# Nanobody substitutions against a MerR family regulator

The target, a MerR family transcriptional regulator from Bacteroidota (possibly one domain of it): MLINELSKKTGVTIHTLRYYENLGLIQGTADENVKTNNYKNYDESVIERIQIIAEAKEVGFTLAEIKKMLESWFGGTLKEKELHKLFSEKIKEIDTKIKQLKQMKKRLEKVVKEVGNGLEC

The starting nanobody: QVQLVESGGGSVQAGGSLRLSCAASGNTDYIRWMGWFRQAPGKEREGVAALYTLNGYPYYADSVKGRFTVSLDNAKNTVYLQMNSLKPEDTALYYCAAREALGFPSHLKPSKYDYWGQGTQVTVSA

Structure prediction before any mutation:
Amino acid sequence: MLINELSKKTGVTIHTLRYYENLGLIQGTADENVKTNNYKNYDESVIERIQIIAEAKEVGFTLAEIKKMLESWFGGTLKEKELHKLFSEKIKEIDTKIKQLKQMKKRLEKVVKEVGNGLEC
Amino acid sequence: QVQLVESGGGSVQAGGSLRLSCAASGNTDYIRWMGWFRQAPGKEREGVAALYTLNGYPYYADSVKGRFTVSLDNAKNTVYLQMNSLKPEDTALYYCAAREALGFPSHLKPSKYDYWGQGTQVTVSA
Repeated sequence: MLINELSKKTGVTIHTLRYYENLGLIQGTADENVKTNNYKNYDESVIERIQIIAEAKEVGFTLAEIKKMLESWFGGTLKEKELHKLFSEKIKEIDTKIKQLKQMKKRLEKVVKEVGNGLEC
Repeated sequence: QVQLVESGGGSVQAGGSLRLSCAASGNTDYIRWMGWFRQAPGKEREGVAALYTLNGYPYYADSVKGRFTVSLDNAKNTVYLQMNSLKPEDTALYYCAAREALGFPSHLKPSKYDYWGQGTQVTVSA
């Protein structure tokens, strides 16, 4: 399928799809007689890659991390240790954010209590 | 928690059509996959059709391609299964299922789904 059909089927803009291709996240096949990117063909496996990109971005993976994930998953050499490390590090990042958000919530709870007891010293 | 309620099951003669509905309620903000599964008596539960909720892109079991259509109404959090050209072998208890993000490939594998409905019976007579 051409890039416009891919964009329609995935809901991802042509600009974003080209950005993903430039980063090596997706790949099309070019006709030897045609030298423009507008004539590249994408098979249906690219739709699966785009869905994985969308899901991974939602939980906070960067495009660089997603590229490593895709290379391990689709590259023919599964690197379970690297994938485990990637997910484990993301979990630690999320744990840190949870702690920060809990501290922010606790500060606001104190302010609400102080407002309820009056704003004077 | 997500709650799934199926409807639209029934009896029909071979060659007929039915439309199943599945309404999702509760904490649905992170649901990214919804699908239909079926279980005939004495058989394992198998995937029928599923879709990705953000773009509606569908996946089908080979046995139903060209006959069944899965679709989503985002406004109602409802997934549909249009079943055409029904065959006696389509007779089964049909389940709606849903799953959150990061379910890498195997969209029709029951073990990948977190939330399940109670099922609706479809019976196709010869």

The site was helical, with the target's acidic Glu48, Glu55 and Glu58 and polar Gln51 alongside hydrophobic Val59, Trp73 and Phe87. All three nanobody CDR loops reached it. Numbering runs sequentially along each chain, without an antibody scheme, and every substitution is in the binder. Each effect described here rests on a computed assessment of a predicted structure, and nothing was measured.

## p.Leu54Arg and p.Pro105Gly

In the starting binder, Leu54 of CDR2 had no stable contact, while Pro105 of CDR3 rested against the target's Glu48 and Trp73. Predicted binding with p.Leu54Arg and p.Pro105Gly was stronger, and this became the working design.

Arg54 formed a salt bridge with target Glu58, whereas Gly105 only grazed Trp73. The added charge pair is the likelier explanation, although neither substitution was tried alone.

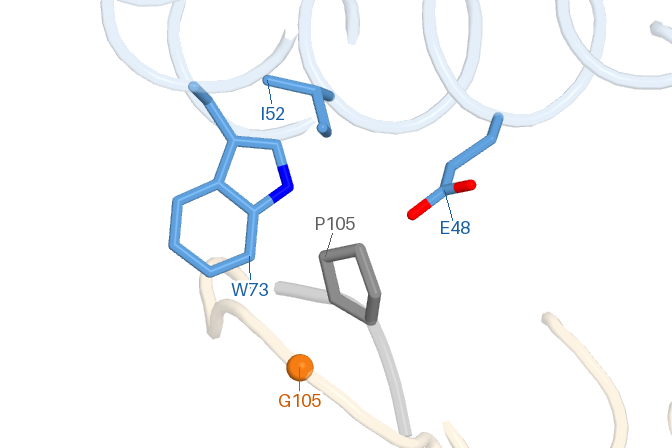
The p.Pro105Gly substitution, old side chain in gray and new in orange, with target Glu48, Ile52 and Trp73 in blue. Throughout, dashed lines are the polar contacts of just the one model drawn; only those that persist from model to model count as bonds in the text.

## p.Asn55Gly, p.Tyr57Phe, p.Gly105Ile and p.Asp114Ala

Binder Asn55 lay against target Thr10, and Tyr57 hydrogen-bonded to Glu44 and touched Ile47. In CDR3, Gly105 skimmed Trp73 and Asp114 had no lasting contact. With all four replaced, the variant was expected to fall far behind the working design.

It could not be placed reliably on the target, so there were no contacts to interpret and no way to apportion the loss.

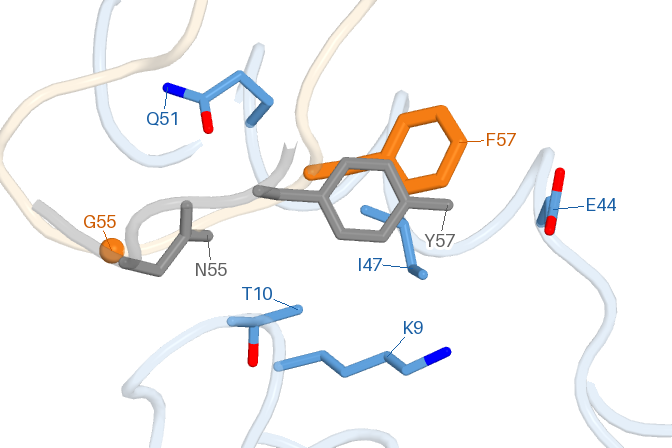
The p.Tyr57Phe and p.Asn55Gly substitutions with target Lys9, Thr10, Glu44 and Ile47.

## p.Tyr57Met

Here only Tyr57 changed, the binder residue spanning the target's Glu44 and Ile47. In the model, the p.Tyr57Met variant seemed to bind less strongly than the working design.

Methionine touched target Lys9, Thr10 and Ile47 but made no bond to Glu44. Binder Tyr59 also lost its hydrogen bond to Gln51, though Leu102 gained contact with Val59. Nonpolar contact apparently could not replace the polar bonds.

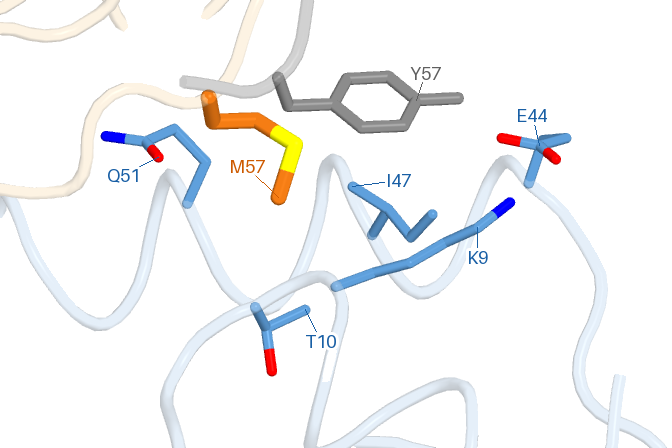
The p.Tyr57Met substitution with target Lys9, Thr10, Glu44, Ile47 and Gln51.

## p.Trp33Tyr, p.Phe104His, p.Ser106Gly and p.Lys109Asp

Trp33 of CDR1 lay against target Gln51 and hydrogen-bonded to Glu55. In CDR3, Phe104 sat among the target's Met69, Trp73 and Phe87, while Ser106 and Lys109 made no persistent contact. The computed binding of this variant was stronger, and all four substitutions were carried forward.

Tyr33 hydrogen-bonded to target Gln51. His104 bonded to Glu48 and leaned on Trp73 and Phe74, plausibly suiting a spot where acidic and aromatic groups meet. Target Glu55 gained a salt bridge from Arg32 and a hydrogen bond from Tyr52, but lost Ala101 and the backbone bond from Leu102. Gly106 and Asp109 stayed uninvolved, and the credit belongs to the set.

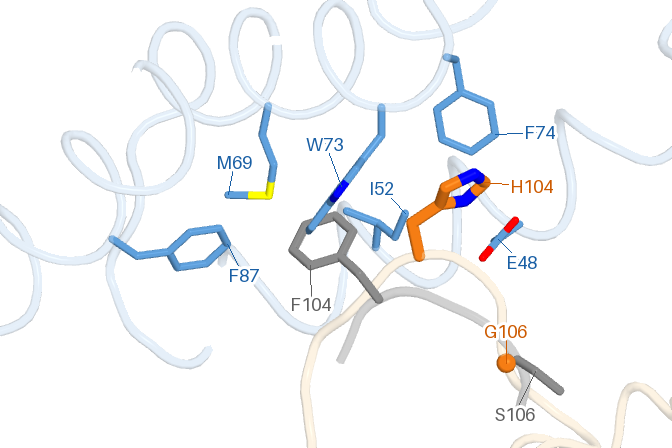
The p.Phe104His and p.Ser106Gly substitutions with target Glu48, Met69, Trp73, Phe74 and Phe87.

## p.Arg54Leu and p.His104Phe

These restored two starting residues. Binder Arg54 had been pairing with target Glu55 and Glu58, and His104 with Glu48 beside Trp73 and Phe74. The prediction put the variant well behind the working design.

Leu54 found no partner, and Phe104 turned to the target's Ile52, Met69, Trp73 and Phe87. Binder Arg32 lost its bridge to Glu55, although Tyr33, Ala101 and Leu102 picked up contacts there. Giving up charged and polar bonds to the glutamates probably outweighed those gains.

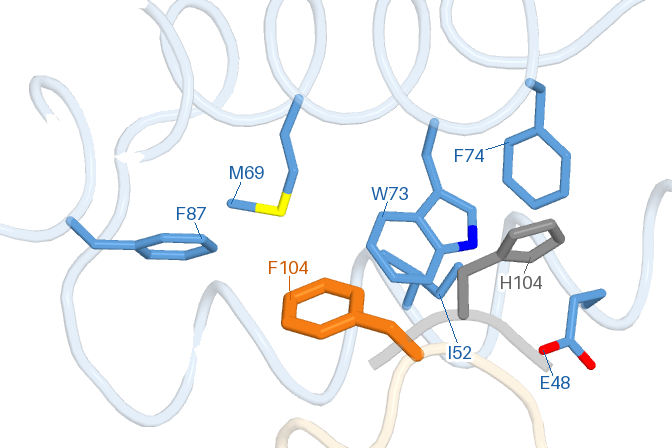
The p.His104Phe substitution with target Glu48, Ile52, Met69, Trp73 and Phe87.

## p.Tyr52Asn, p.Tyr57His, p.Tyr59Thr and p.Gly103Trp

The CDR2 tyrosines each hydrogen-bonded to the target: Tyr52 to Glu55, Tyr57 to Glu44 and Tyr59 to Gln51. Binder Gly103 lightly brushed Glu48, Ile52 and Trp73. With all four substituted, modelled binding appeared far weaker.

No dependable binding geometry emerged. Shortening the tyrosines, adding bulk at 103, or both could have been responsible.

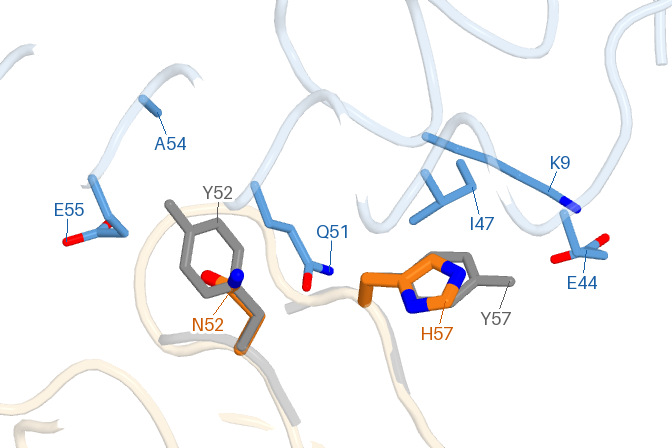
The p.Tyr57His and p.Tyr52Asn substitutions, overlaid on the earlier design's pose, with target Glu44, Ile47, Gln51 and Glu55.

## p.Tyr52Met

Besides bonding to target Glu55, binder Tyr52 laid its ring against that residue and Gln51. Predicted binding for p.Tyr52Met was weaker than for the working design.

Met52 lay toward the target's Ile47, Glu48 and Gln51, leaving Glu55. Binder Arg54 gained Ala54, but Tyr33 let go of Gln51 and Asn55 lost its bond to the Thr10 backbone. This suggests that the tyrosine also helped seat its neighbours.

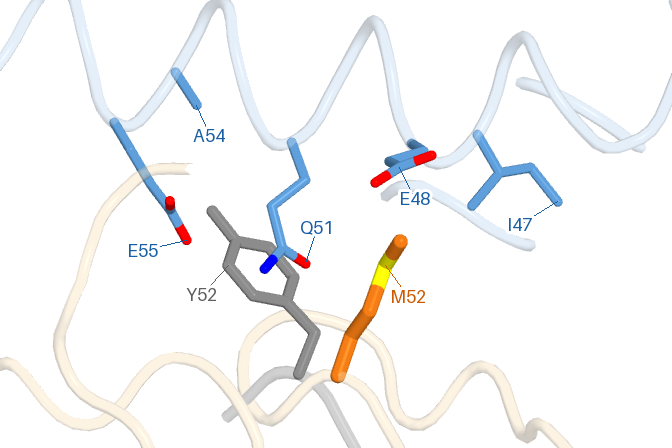
The p.Tyr52Met substitution with target Ile47, Glu48, Gln51 and Glu55.

## p.Tyr52Leu and p.Gly103Tyr

This design replaced both Tyr52, on target Gln51 and Glu55, and Gly103, close to Glu48, Ile52 and Trp73. It was expected to trail the working design by a wide margin.

The binder shifted on the target, with Leu52 against Ile47 and Glu48, and Tyr103 against Trp73. Binder Tyr33 moved from Gln51 to Glu48, Arg54 reached the Thr10 backbone, and Arg32 lost its bridge to Glu58. Either substitution might have displaced the loops.

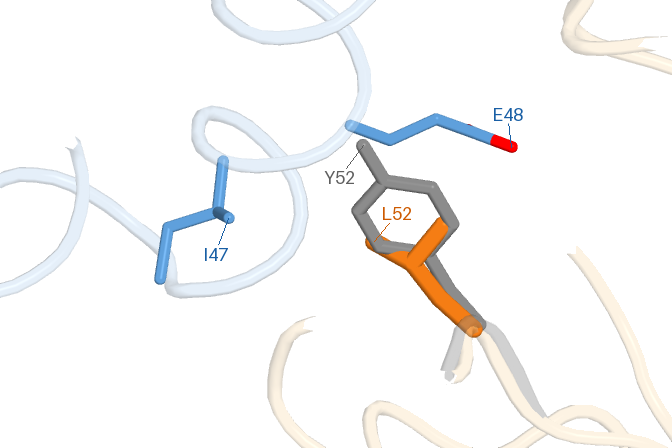
The p.Tyr52Leu substitution, with the old binder overlaid on the new pose, beside target Ile47 and Glu48.

## p.Tyr57Leu and p.Tyr59Leu

Binder Tyr57 touched target Lys9 and Ile47 and bonded to Glu44, while Tyr59 bonded to Gln51. The double leucine variant seemed, by prediction, to bind less strongly.

Leu57 kept only Lys9, Leu59 had no regular partner, and binder Asn55 came away from Thr10. Leucine is shorter than tyrosine and has no hydroxyl, which probably left these polar groups unserved.

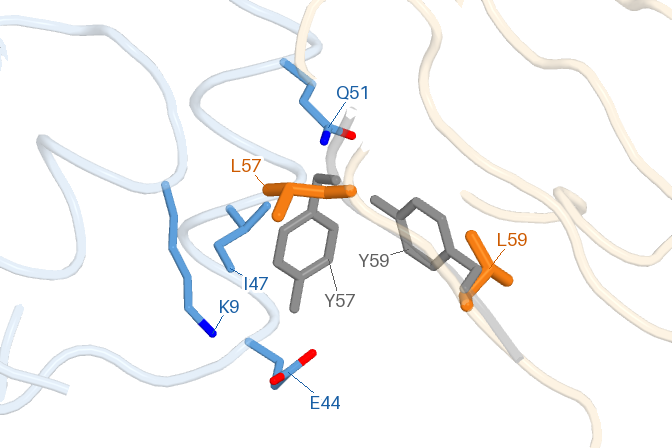
The p.Tyr57Leu and p.Tyr59Leu substitutions with target Lys9, Glu44, Ile47 and Gln51.

## p.Tyr30Phe, p.Tyr33Arg, p.Leu102Thr and p.Gly103Glu

In CDR1, Tyr30 had no consistent contact and Tyr33 bonded to target Gln51. In CDR3, Leu102 rested on the target's Glu55, Ala56 and Phe87, and Gly103 grazed Glu48, Ile52 and Trp73. Together, the substitutions weakened computed binding.

Arg33 and Thr102 both bonded to target Glu55, but binder Arg32 lost its bridge there and Tyr52 its hold. Thr102 also gave up Ala56 and Phe87, while Phe30 and Glu103 contributed little contact. The new polar groups may simply have displaced existing partners while sacrificing hydrophobic contact.

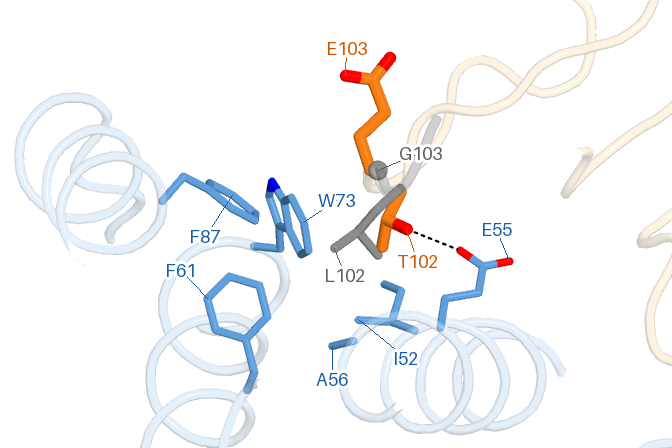
The p.Leu102Thr and p.Gly103Glu substitutions with target Glu55, Ala56, Trp73 and Phe87.

## p.Arg32Glu and p.Tyr52Asn

Arg32 of CDR1 formed salt bridges with target Glu55 and Glu58, and binder Tyr52 shared Glu55. With both replaced, the variant was predicted to come out far behind the working design.

Its position on the target was uncertain. A carboxylate facing those glutamates would likely be repelled, but that effect cannot be separated from losing the tyrosine.

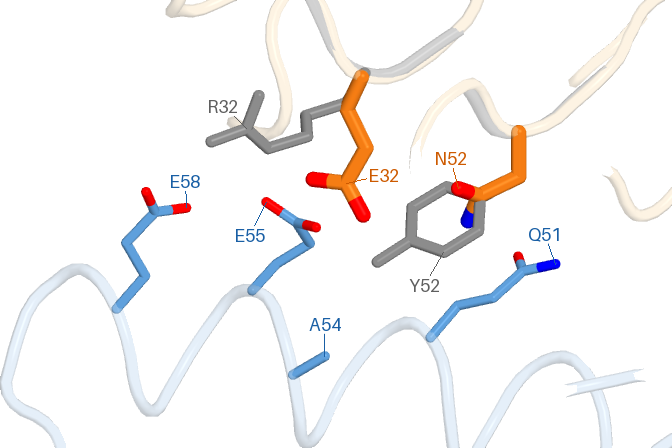
The p.Arg32Glu and p.Tyr52Asn substitutions, overlaid on the earlier design's pose, with target Gln51, Glu55 and Glu58.

## p.Tyr57Pro

Proline took the place of binder Tyr57, the partner of target Lys9, Glu44 and Ile47. Modelled binding appeared much weaker.

Pro57 retained only Ile47, and binder Tyr33, Tyr52 and Asn55 all lost contacts. Like methionine and leucine, proline could not bond to Glu44, and its constrained backbone may additionally have distorted CDR2.

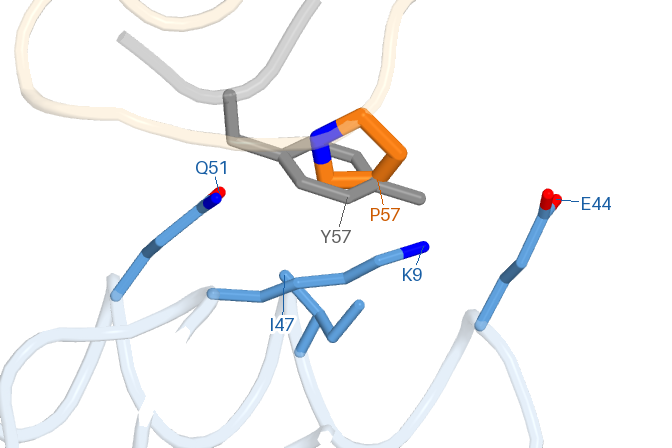
The p.Tyr57Pro substitution with target Lys9, Glu44, Ile47 and Gln51.

## p.Leu102Phe

Leu102 of CDR3 lay against the target's Glu55, Ala56 and Phe87. Predicted binding for p.Leu102Phe was stronger, and it became the working design.

Phe102 kept those contacts and added target Ile52 and Val59. The larger ring probably filled this mostly hydrophobic recess more completely, and here the gain traced to a single substitution.

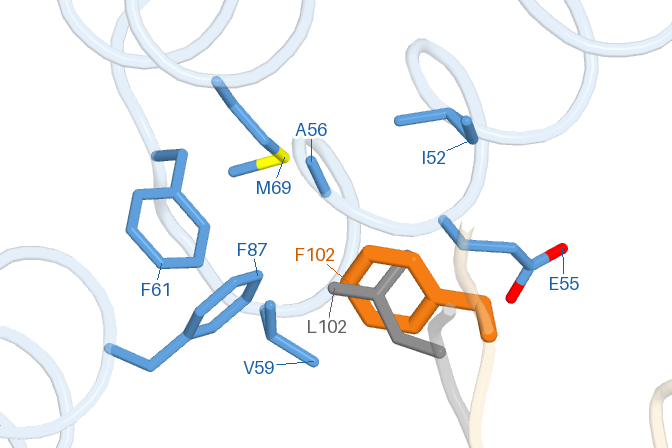
The p.Leu102Phe substitution with target Ile52, Glu55, Ala56, Val59 and Phe87.

## p.Tyr52Ser

Binder Tyr52 still covered target Gln51 and bonded to Glu55. The p.Tyr52Ser variant was expected to land far behind the working design.

Serine scarcely reached Gln51. Binder Asn55 lost its bonds to the Lys9 and Thr10 backbone, and Phe102 lost Val59, although Arg54 gained Ala54. Taken with methionine, this suggests that neither a hydroxyl nor bulk sufficed without tyrosine's combination of the two.

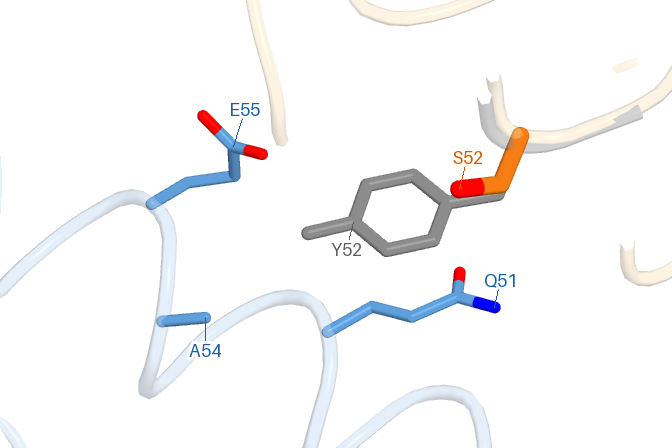
The p.Tyr52Ser substitution with target Gln51, Ala54 and Glu55.

## p.Asn55Gly and p.His104Phe

Binder Asn55 hydrogen-bonded to the backbone of target Lys9 and Thr10, and His104 bonded to Glu48 beside Trp73 and Phe74. In the model, this variant seemed to bind less strongly.

Gly55 lost contact, while Phe104 spread across the target's Ile52, Met69, Trp73, Leu83 and Phe87. Binder Phe102 lost Ile52, and His107 its bond to Glu48. The phenylalanines may have competed for space, but removing Asn55 could also explain the decline.

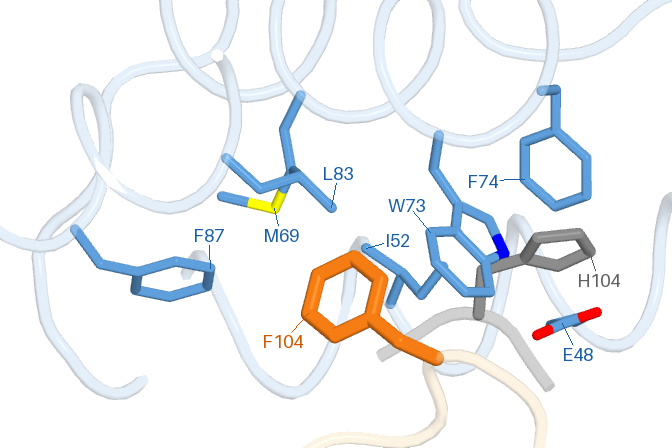
The p.His104Phe substitution with target Glu48, Ile52, Met69, Trp73, Leu83 and Phe87.

## p.Gly103Ile

Gly103 of CDR3 made only glancing contact with the target's Glu48, Ile52 and Trp73. Computed binding for p.Gly103Ile was far weaker.

Ile103 touched Trp73, and binder Phe102 lost Ile52, changes that hardly explain so large a drop. The loop may need glycine's compactness or backbone freedom, which would fit the declines in designs carrying tryptophan, tyrosine or glutamate here.

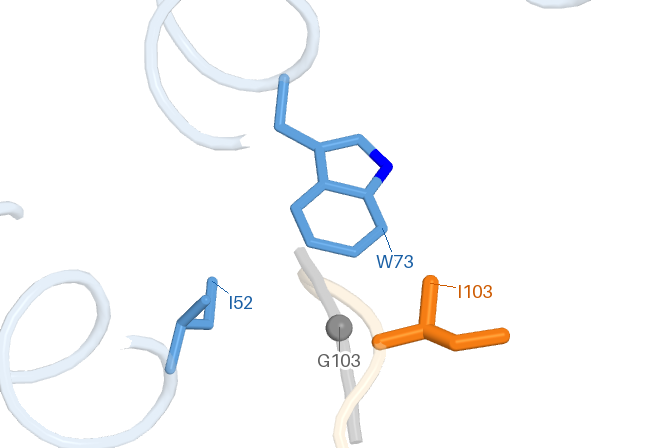
The p.Gly103Ile substitution with target Ile52 and Trp73.

## The final design and what the target favors

The best design carried p.Trp33Tyr, p.Leu54Arg, p.Leu102Phe, p.Phe104His, p.Pro105Gly, p.Ser106Gly and p.Lys109Asp. Its predicted binding was far stronger than that of the start, with a confidently modelled interface.

Its sequence: QVQLVESGGGSVQAGGSLRLSCAASGNTDYIRYMGWFRQAPGKEREGVAALYTRNGYPYYADSVKGRFTVSLDNAKNTVYLQMNSLKPEDTALYYCAAREAFGHGGHLDPSKYDYWGQGTQVTVSA

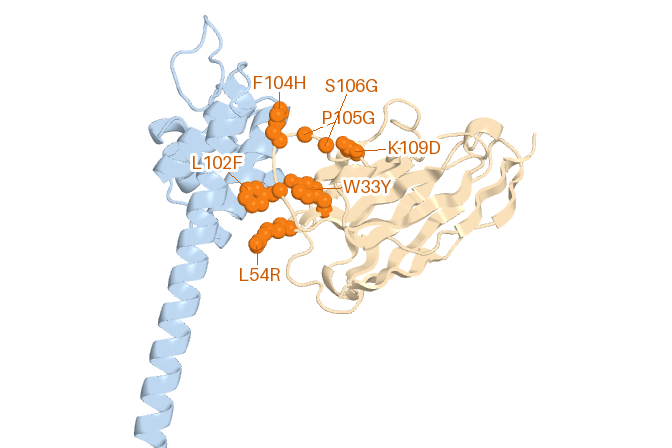
The final complex, target in pale blue and binder in pale orange, with side chains that differ from the start as orange spheres.

The predictions favored arginines at binder positions 32 and 54, facing target Glu55 and Glu58. They favored tyrosines at 33 and 59 for Gln51, at 52 for Glu55 and at 57 for Glu44, with Asn55 bonding to the Lys9 and Thr10 backbone. In CDR3, they favored a large hydrophobic ring at 102, glycine at 103, and a polar ring at 104 beside target Trp73 and Phe74. Binder His104, His107 and the Gly105 backbone all bonded to target Glu48.

Single substitutions supported Tyr52, Tyr57, Phe102 and Gly103 most directly, while the other preferences rested on grouped changes or contacts alone. The predictions argued against replacing the CDR2 tyrosines, adding a side chain at 103 and, less certainly, trading bonds to the target's glutamates for extra hydrophobic contact or facing them with an acid.